Editing a nanobody against an HSF-type DNA-binding domain-containing protein

Target, an HSF-type DNA-binding domain-containing protein from Brassicaceae: MKLENFPIGLHFFYRGIYRAVDDPSTDSIISWGKNNKSFIIWNAGEFLANILTNCRAMVCDDFKEFYSKLKEYGFVKISGEHRMEFGHKYFVRGRPDLLRKMQAKSHARSRRICFAAKQARERKLANGLDLLRIG

Starting nanobody binder, numbered sequentially along the chain: QVQLQESGGGLVQAGGSLRLSCAASGNTSSINWMGWYRQAPGKEREFVAGIQGDHINYADSVKGRFTISRDNAKNTVYLQMNSLKPEDTAVYYCAAFVLADYKFYWGQGTQVTVSS

Structure prediction before any mutation:
């Protein structure tokens, strides 16, 4: 990346992905897609072992967490079934300033997911308590 | 739900060649990436070569000597190992990553021994 300045307050997840994708030294593991608006994970094992260390994600189940976060944050899988390519309208090579727009959108989506999960847990707990009281 | 079976390992003199094969079975249409790792005694497993679609990458230590290739019809990947050195001695493992399962599948490994 020509400029190392990220928007202030940017979540480390977005900054970390952008830095890894934009770093030519990691291109054999993870790099920009052809249109400069997506990234491709070429080597999932080396990505987990060598790129996700800042996320403390070092086991196979951690890729599930990583992919969950990508979807939560609005990334979409691009291209054919075998290609591990992911894109977002604001994830653009040379435009780290756009990451703030992606972060704001993902916070709203994350809140909806957390709210839904919280409500489902509360309904399950209430149903269990009701069953115990009734029975 | 992917099974991997390696073959082609053995004993070879330095400067020699071996070709490893890894046949995939089971839900092979869901495989996103296949590759080779190796582990020498007392050392950590290390990446050797990988393939995703037409994209191929190698560890620096094997570039120019090893070639990974794929036969789509047979669901098989190969590792052609030329100009073998004693430091290439290791158990070689085939690996497949399935995004839908969020995990790696591993073969049982095949021993490669390069005598000086």
């Amino acid at each position: 990346m020509k400029l190392e300045n990220f928007p202030i307050g940017l979540h480390f997840f977005y900054r970390g992905i952008y830095r890894a994708v934009d770093d030519p030294s990691t291109d054999s593991i993870i790099s920009w897609g052809k249109n400069n608006k997506s990234f491709i994970i070429w080597n999932a094992g080396e990505f987990l072992a060598n790129i996700l260390t800042n996320c403390r994600a070092m086991v196979c189940d951690d890729f599930k967490e990583f992919y969950s976060k990508l979807k939560e944050y609005g990334f979409v899988k691009i291209s054919g079934e075998h290609r591990m390519e992911f894109g977002h309208k604001y994830f653009v090579r040379g435009r780290p300033d756009l990451l703030r727009k992606m972060q704001a959108k993902s916070h709203a989506r994350s809140r909806r997911i957390c709210f839904a999960a919280k409500q489902a847990r509360e309904r399950k707990l209430a149903n269990g308590l009701d069953l115990l009281r009734i029975g | 739900q992917v099974q991997l079976q390696e073959s082609g390992g053995g004993l070879v003199q330095a400067g020699g060649s071996l070709r490893l094969s890894c046949a995939a079975s089971g839900n092979t249409s869901s495989i996103n990436w296949m590759g080779w790792y190796r582990q020498a005694p007392g050392k950590e497993r290390e990446f050797v070569a990988g393939i995703q679609g037409d994209h191929i990458n190698y560890a620096d230590s094997v570039k120019g000597r090893f070639t990974i290739s794929r036969d789509n019809a047979k669901n098989t990947v190969y590792l052609q190992m030329n100009s073998l050195k004693p430091e290439d001695t290791a158990v070689y493992y085939c690996a497949a990553f399935v995004l839908a399962d969020y995990k790696f599948y591993w073969g049982q490994g095949t021993q490669v021994t390069v005598s000086s």

All structures and binding outcomes here are computed predictions, with no experimental measurements behind them.

1. With S29V and F97S, would the binder hold the target more firmly? Prediction: No, far less firmly. Binder S29, in CDR1, only grazes target H82, whereas F97, in CDR3, rests against target A44, F63 and M84. The variant has no reliable bound structure. A small, polar serine may leave that hydrophobic patch uncovered, though the two edits cannot be judged separately. The starting design remains the reference.

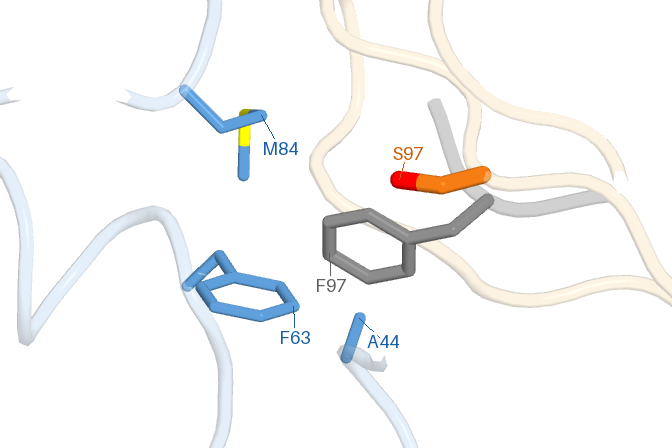
Binder edit F97S is shown with the old side chain gray, the new one orange, and target A44, F63 and M84 blue. In every panel, a dashed line is a polar contact in that particular model; the text goes by what most predictions agree on, which may be fewer bonds.

2. What is the binding verdict on S29D? Prediction: Indifferent, with no real change. Aspartate brushes target H82 just as serine does, so this position seems too peripheral for the added charge to matter. The edit is not kept.

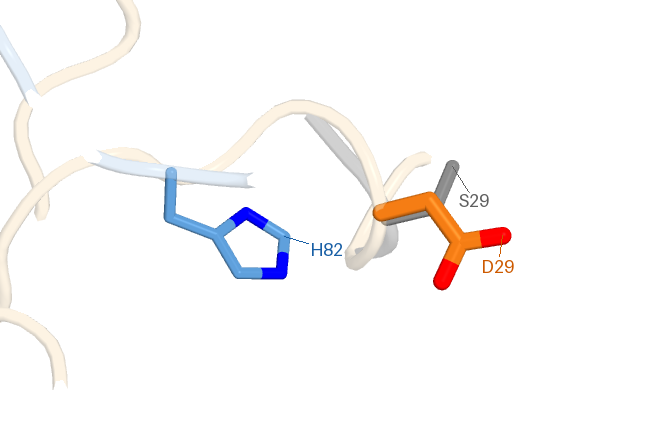
Binder edit S29D appears beside target H82.

3. Does pairing L99F with K103E favor binding or disfavor it? Prediction: It favors binding. In CDR3, binder L99 lies against target F63, Y67, K77 and F86, and F99 keeps the last three. Neither residue at binder position 103 makes a steady contact, and binder W33 loses its hydrogen bond to the backbone of target W42. The ring may suit its aromatic neighbors, or the charge reversal may suit the site's lysines, but neither edit can take the credit alone. Both enter the reference.

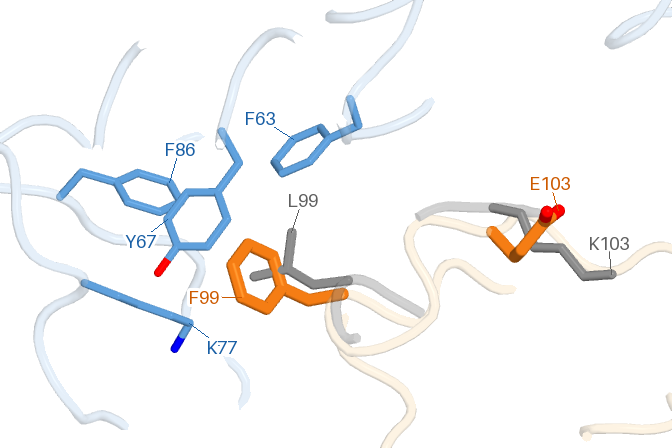
L99F and K103E are shown with target F63, Y67, K77 and F86, the old binder overlaid on the new pose.

4. Would Y102E be worth keeping for binding purposes? Prediction: Yes, binding improves with it. This CDR3 position sits against target K64 and Y67 as either tyrosine or glutamate. Binder E103 now touches target K64 too, the backbone of binder D101 hydrogen-bonds to that lysine, and binder W33 gains a hydrogen bond to target N43. The added negative charge plausibly helps settle the loop against the positive lysine. Y102E is carried forward.

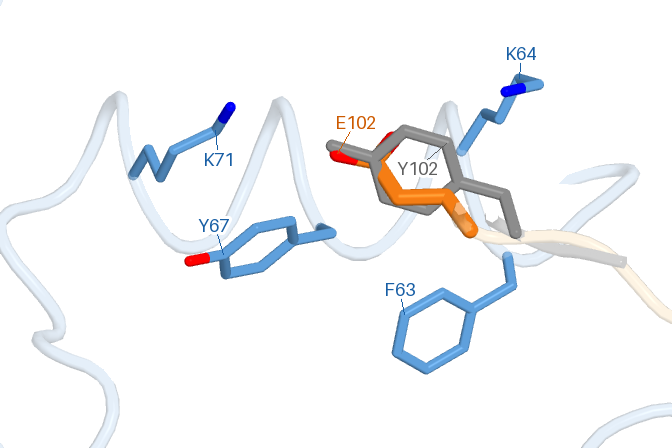
Binder edit Y102E is drawn with target F63, K64, Y67 and K71.

5. How should the variant with S29D and F97L rank against the reference? Prediction: Below it. Binder position 29 has no steady contact before or after. Binder L97 reaches target F63 but gives up A44 and M84, and the pose shifts. Binder Y37 loses its hydrogen bonds to target E46, although new ones form with target W42 and N43. Since S29D alone is neutral in the starting design, the smaller leucine is the likelier cause. Neither edit is kept.

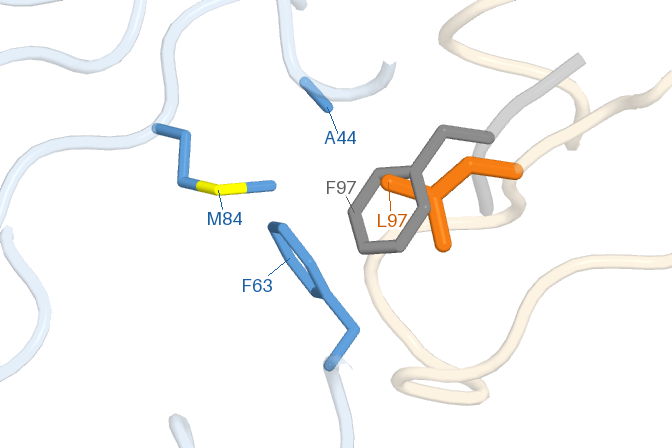
Binder edit F97L appears with target A44, F63 and M84.

6. Are N32Y and F104T likely to strengthen binding? Prediction: No, they probably weaken it greatly. In the reference, binder N32 in CDR1 touches target M84, and binder F104 in CDR3 covers target A44, G45 and L48. The variant cannot be placed on the target with confidence. Tyrosine may crowd the interface, threonine may offer the target helix too little nonpolar surface, or both. The reference stands.

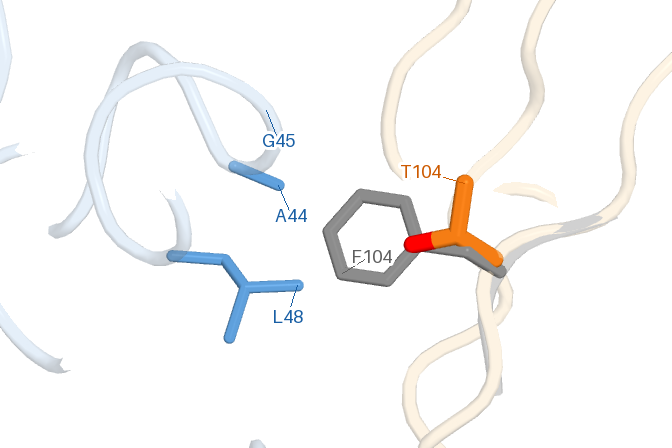
F104T is shown with target A44, G45 and L48, the variant overlaid on the reference pose.

7. With D101N and F104G, would the binder grip the target more firmly? Prediction: No, much less firmly. Binder D101 hydrogen-bonds through its backbone to target K64, and asparagine removes a negative charge near that lysine. Glycine strips away the ring covering target A44, G45 and L48 and may loosen CDR3. Either change could explain why no dependable pose emerges, and both are dropped.

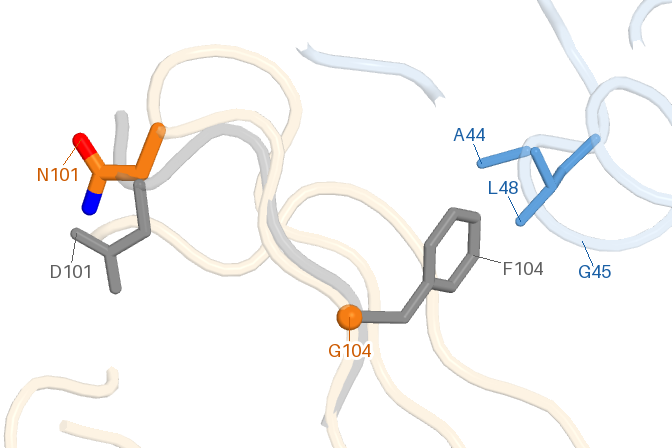
The F104G and D101N variant is overlaid on the reference pose beside target A44, G45 and L48.

8. What is the binding verdict on H55I? Prediction: Indifferent, with binding about the same. At this CDR2 position, histidine and isoleucine both lean on target W42, suggesting that the contact needs no ring on the binder's side. Binder Y37 loses its hydrogen bonds to target E46, perhaps offset by new ones from binder N57 to target E46 and from binder Q52 to the backbone of target A44. The reference is unchanged.

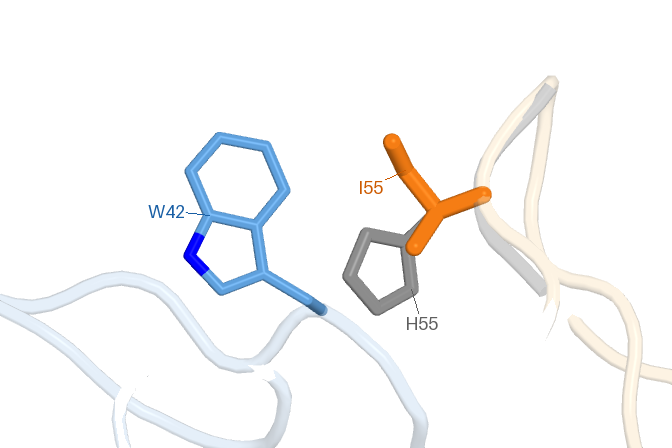
H55I is shown with target W42, the old binder overlaid on the new pose.

9. Do F97W and E102L together favor binding or disfavor it? Prediction: They strongly disfavor it. No trustworthy complex is obtained. Tryptophan may be too bulky for the space binder F97 fills among target A44, F63 and M84, while leucine removes the binder's negative charge beside target K64 and Y67. Their shares of the loss are unknown, and neither is retained.

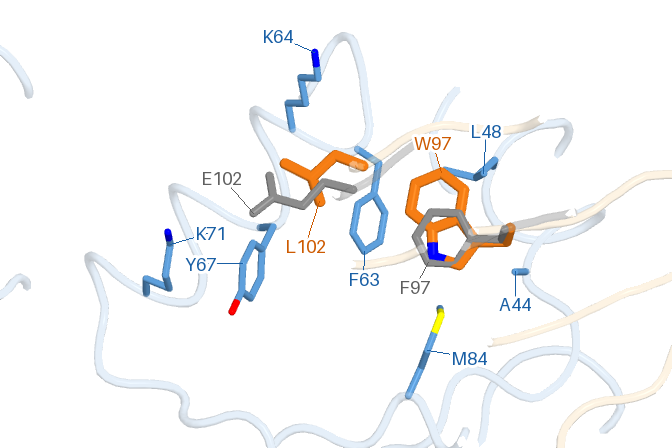
F97W and E102L appear with target A44, L48, F63, K64, Y67, K71 and M84.

10. Would Q52Y with H55I be worth keeping? Prediction: No, binding declines sharply. Binder Q52, in CDR2, hydrogen-bonds to the backbone of target I41 and, like binder H55, touches target W42. The variant finds no convincing pose. H55I alone is neutral, which points to Q52Y: a rigid ring probably cannot reproduce the amide's bond to the target strand. Both edits are discarded.

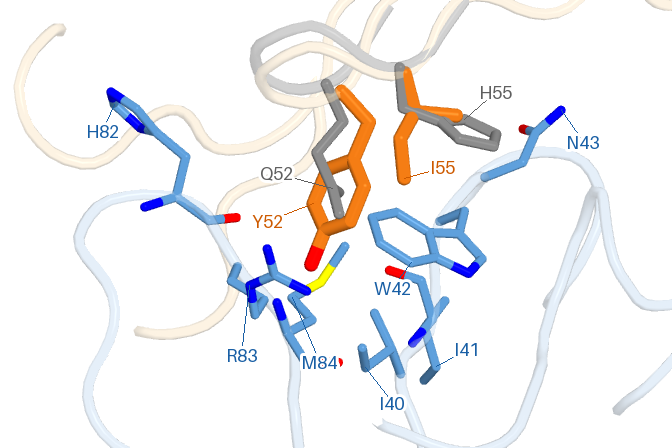
Q52Y and H55I are overlaid on the reference pose, with target I40 to N43 and H82 to M84.

11. How should the variant with M34T and F104L rank against the reference? Prediction: Above it. Binder position 34, in CDR1, makes no steady contact either way. Binder L104 keeps target L48 but releases A44 and G45, and binder F97 now reaches that same leucine. Binder Q52 gains a hydrogen bond to the backbone of target W42, while binder W33 loses its bond to target N43. A smaller hydrophobic side chain may let its neighbors fit more closely, though M34T could also act indirectly. Both edits join the reference.

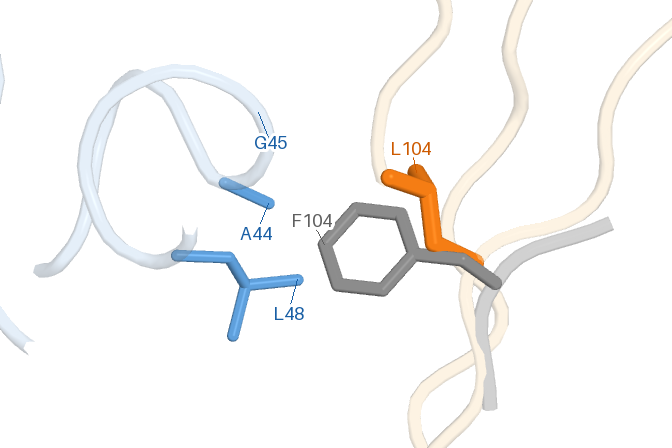
Binder edit F104L is drawn with target A44, G45 and L48.

12. Are F97V and D101L likely to strengthen binding? Prediction: No, they probably weaken it severely. Binder V97 still meets target A44 and L48 but falls short of F63 and M84. Binder L101 only skims target K64, without the former backbone hydrogen bond, and binder I31 and N32 lose their bonds to target H82. Lost hydrophobic reach and lost charge may both contribute. The reference stays.

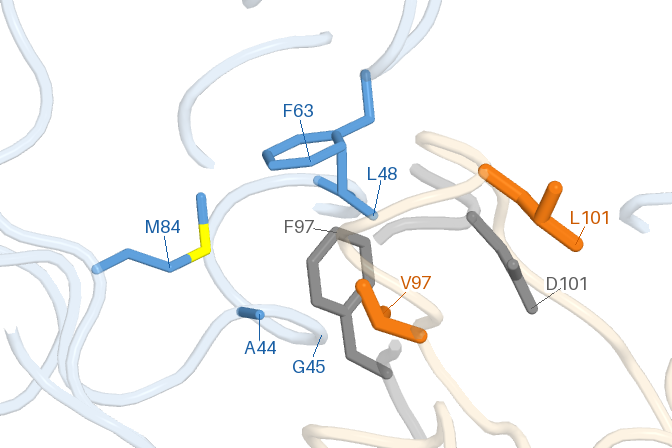
F97V and D101L appear with target A44, G45, L48, F63 and M84.

13. With W33S, would the binder hold on more firmly? Prediction: No, far less firmly. Binder W33, in CDR1, spreads across target N43, A44 and G45, and with serine there no reliable pose is found. Because its hydrogen bonds come and go among the improved designs, the broad ring surface is probably what matters. W33 is retained.

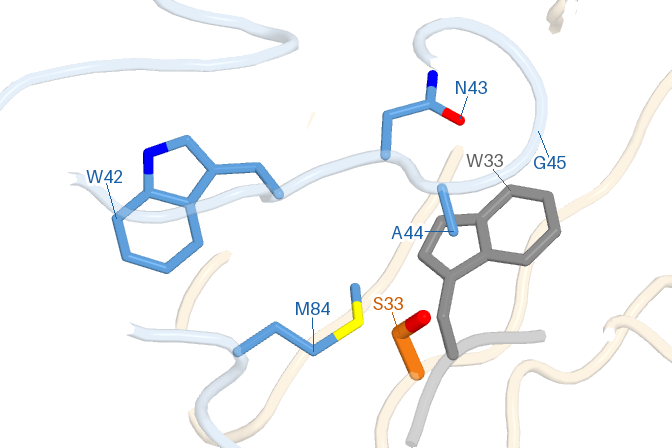
Binder edit W33S is shown with target W42, N43, A44, G45 and M84.

14. What is the binding verdict on G53Y with F97W? Prediction: Unfavorable, with much weaker binding. Binder G53, in CDR2, lightly touches target H82, while binder F97 nestles among target A44, L48, F63 and M84. The variant's placement is uncertain. Both edits add bulk and could cause crowding, and losing glycine may also strain the loop. F97W features in variant 9 as well, but is not isolated in either. Neither edit is adopted.

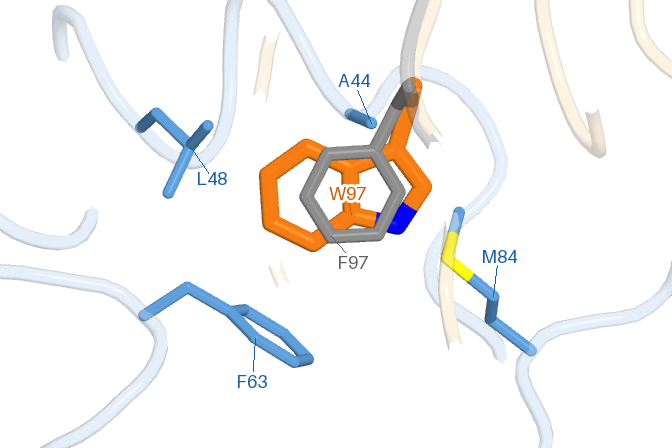
F97W is overlaid on the reference pose with target A44, L48, F63 and M84.

15. Do E103K and L104F favor binding or disfavor it? Prediction: They disfavor it. Both restore starting residues. Binder K103 lacks glutamate's faint contact with target K64, and binder D101 loses its backbone bond to that lysine. Binder F104 regains target A44 and G45, yet binder F97 and E102 lose target L48 and F63, respectively. Charge repulsion and crowding by the ring are both plausible causes. The reference is kept.

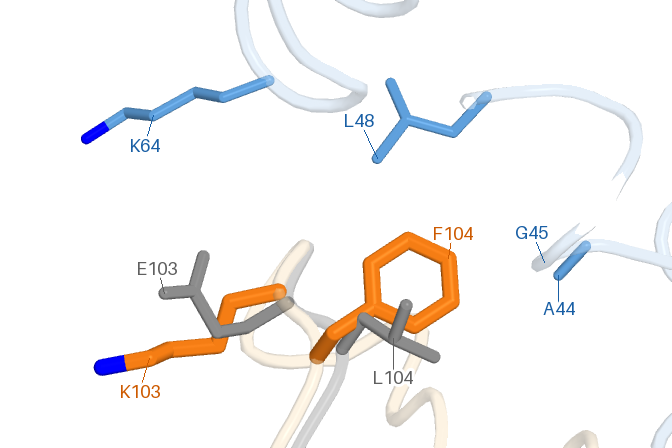
L104F and E103K appear with target A44, G45, L48 and K64.

The best design overall is variant 11, which carries M34T, L99F, Y102E, K103E and F104L. It is predicted to bind far better than the start, with a confidently modelled interface.

Final binder: QVQLQESGGGLVQAGGSLRLSCAASGNTSSINWTGWYRQAPGKEREFVAGIQGDHINYADSVKGRFTISRDNAKNTVYLQMNSLKPEDTAVYYCAAFVFADEELYWGQGTQVTVSS

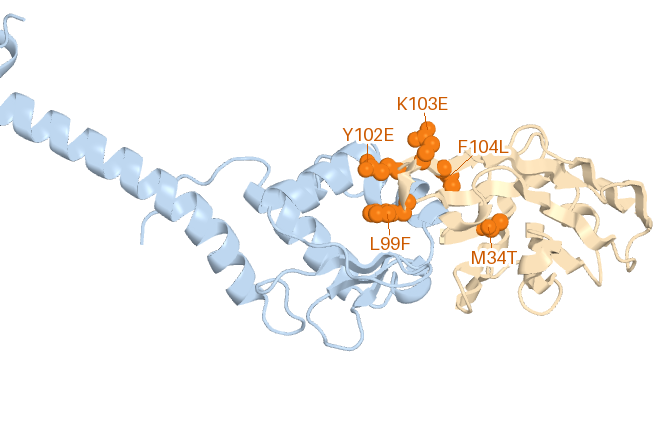
The whole final complex shows the target in pale blue and the binder in pale orange, with side chains that differ from the start as orange spheres.

Against this target, the predictions favor a CDR3 that combines well-sized hydrophobic side chains with acidic ones. Binder F97 spans target A44, L48, F63 and M84, and every variant replacing it fares worse, though each carries a second edit. The best design also sets aromatic F99 against target F63, Y67, K77 and F86, and L104 against target L48. Near target K64, the favored binder residues are D101, E102 and E103, with only E102's benefit shown by a single edit.

Outside CDR3, the predictions favor keeping the binder's broad W33 ring over target N43 to G45 and its Q52 amide along the backbone of target I41 and W42. Binder I31 and N32 bond to target H82, and binder framework residues Y37 and F47 meet target E46, though none is tested alone. Binder positions 29 and 55 tolerate aspartate and isoleucine, respectively, without gain. The changes to avoid, on these predictions, are shrinking W33, resizing F97, putting a bulky ring at position 52, making position 104 tiny or polar, and removing negative charge from CDR3.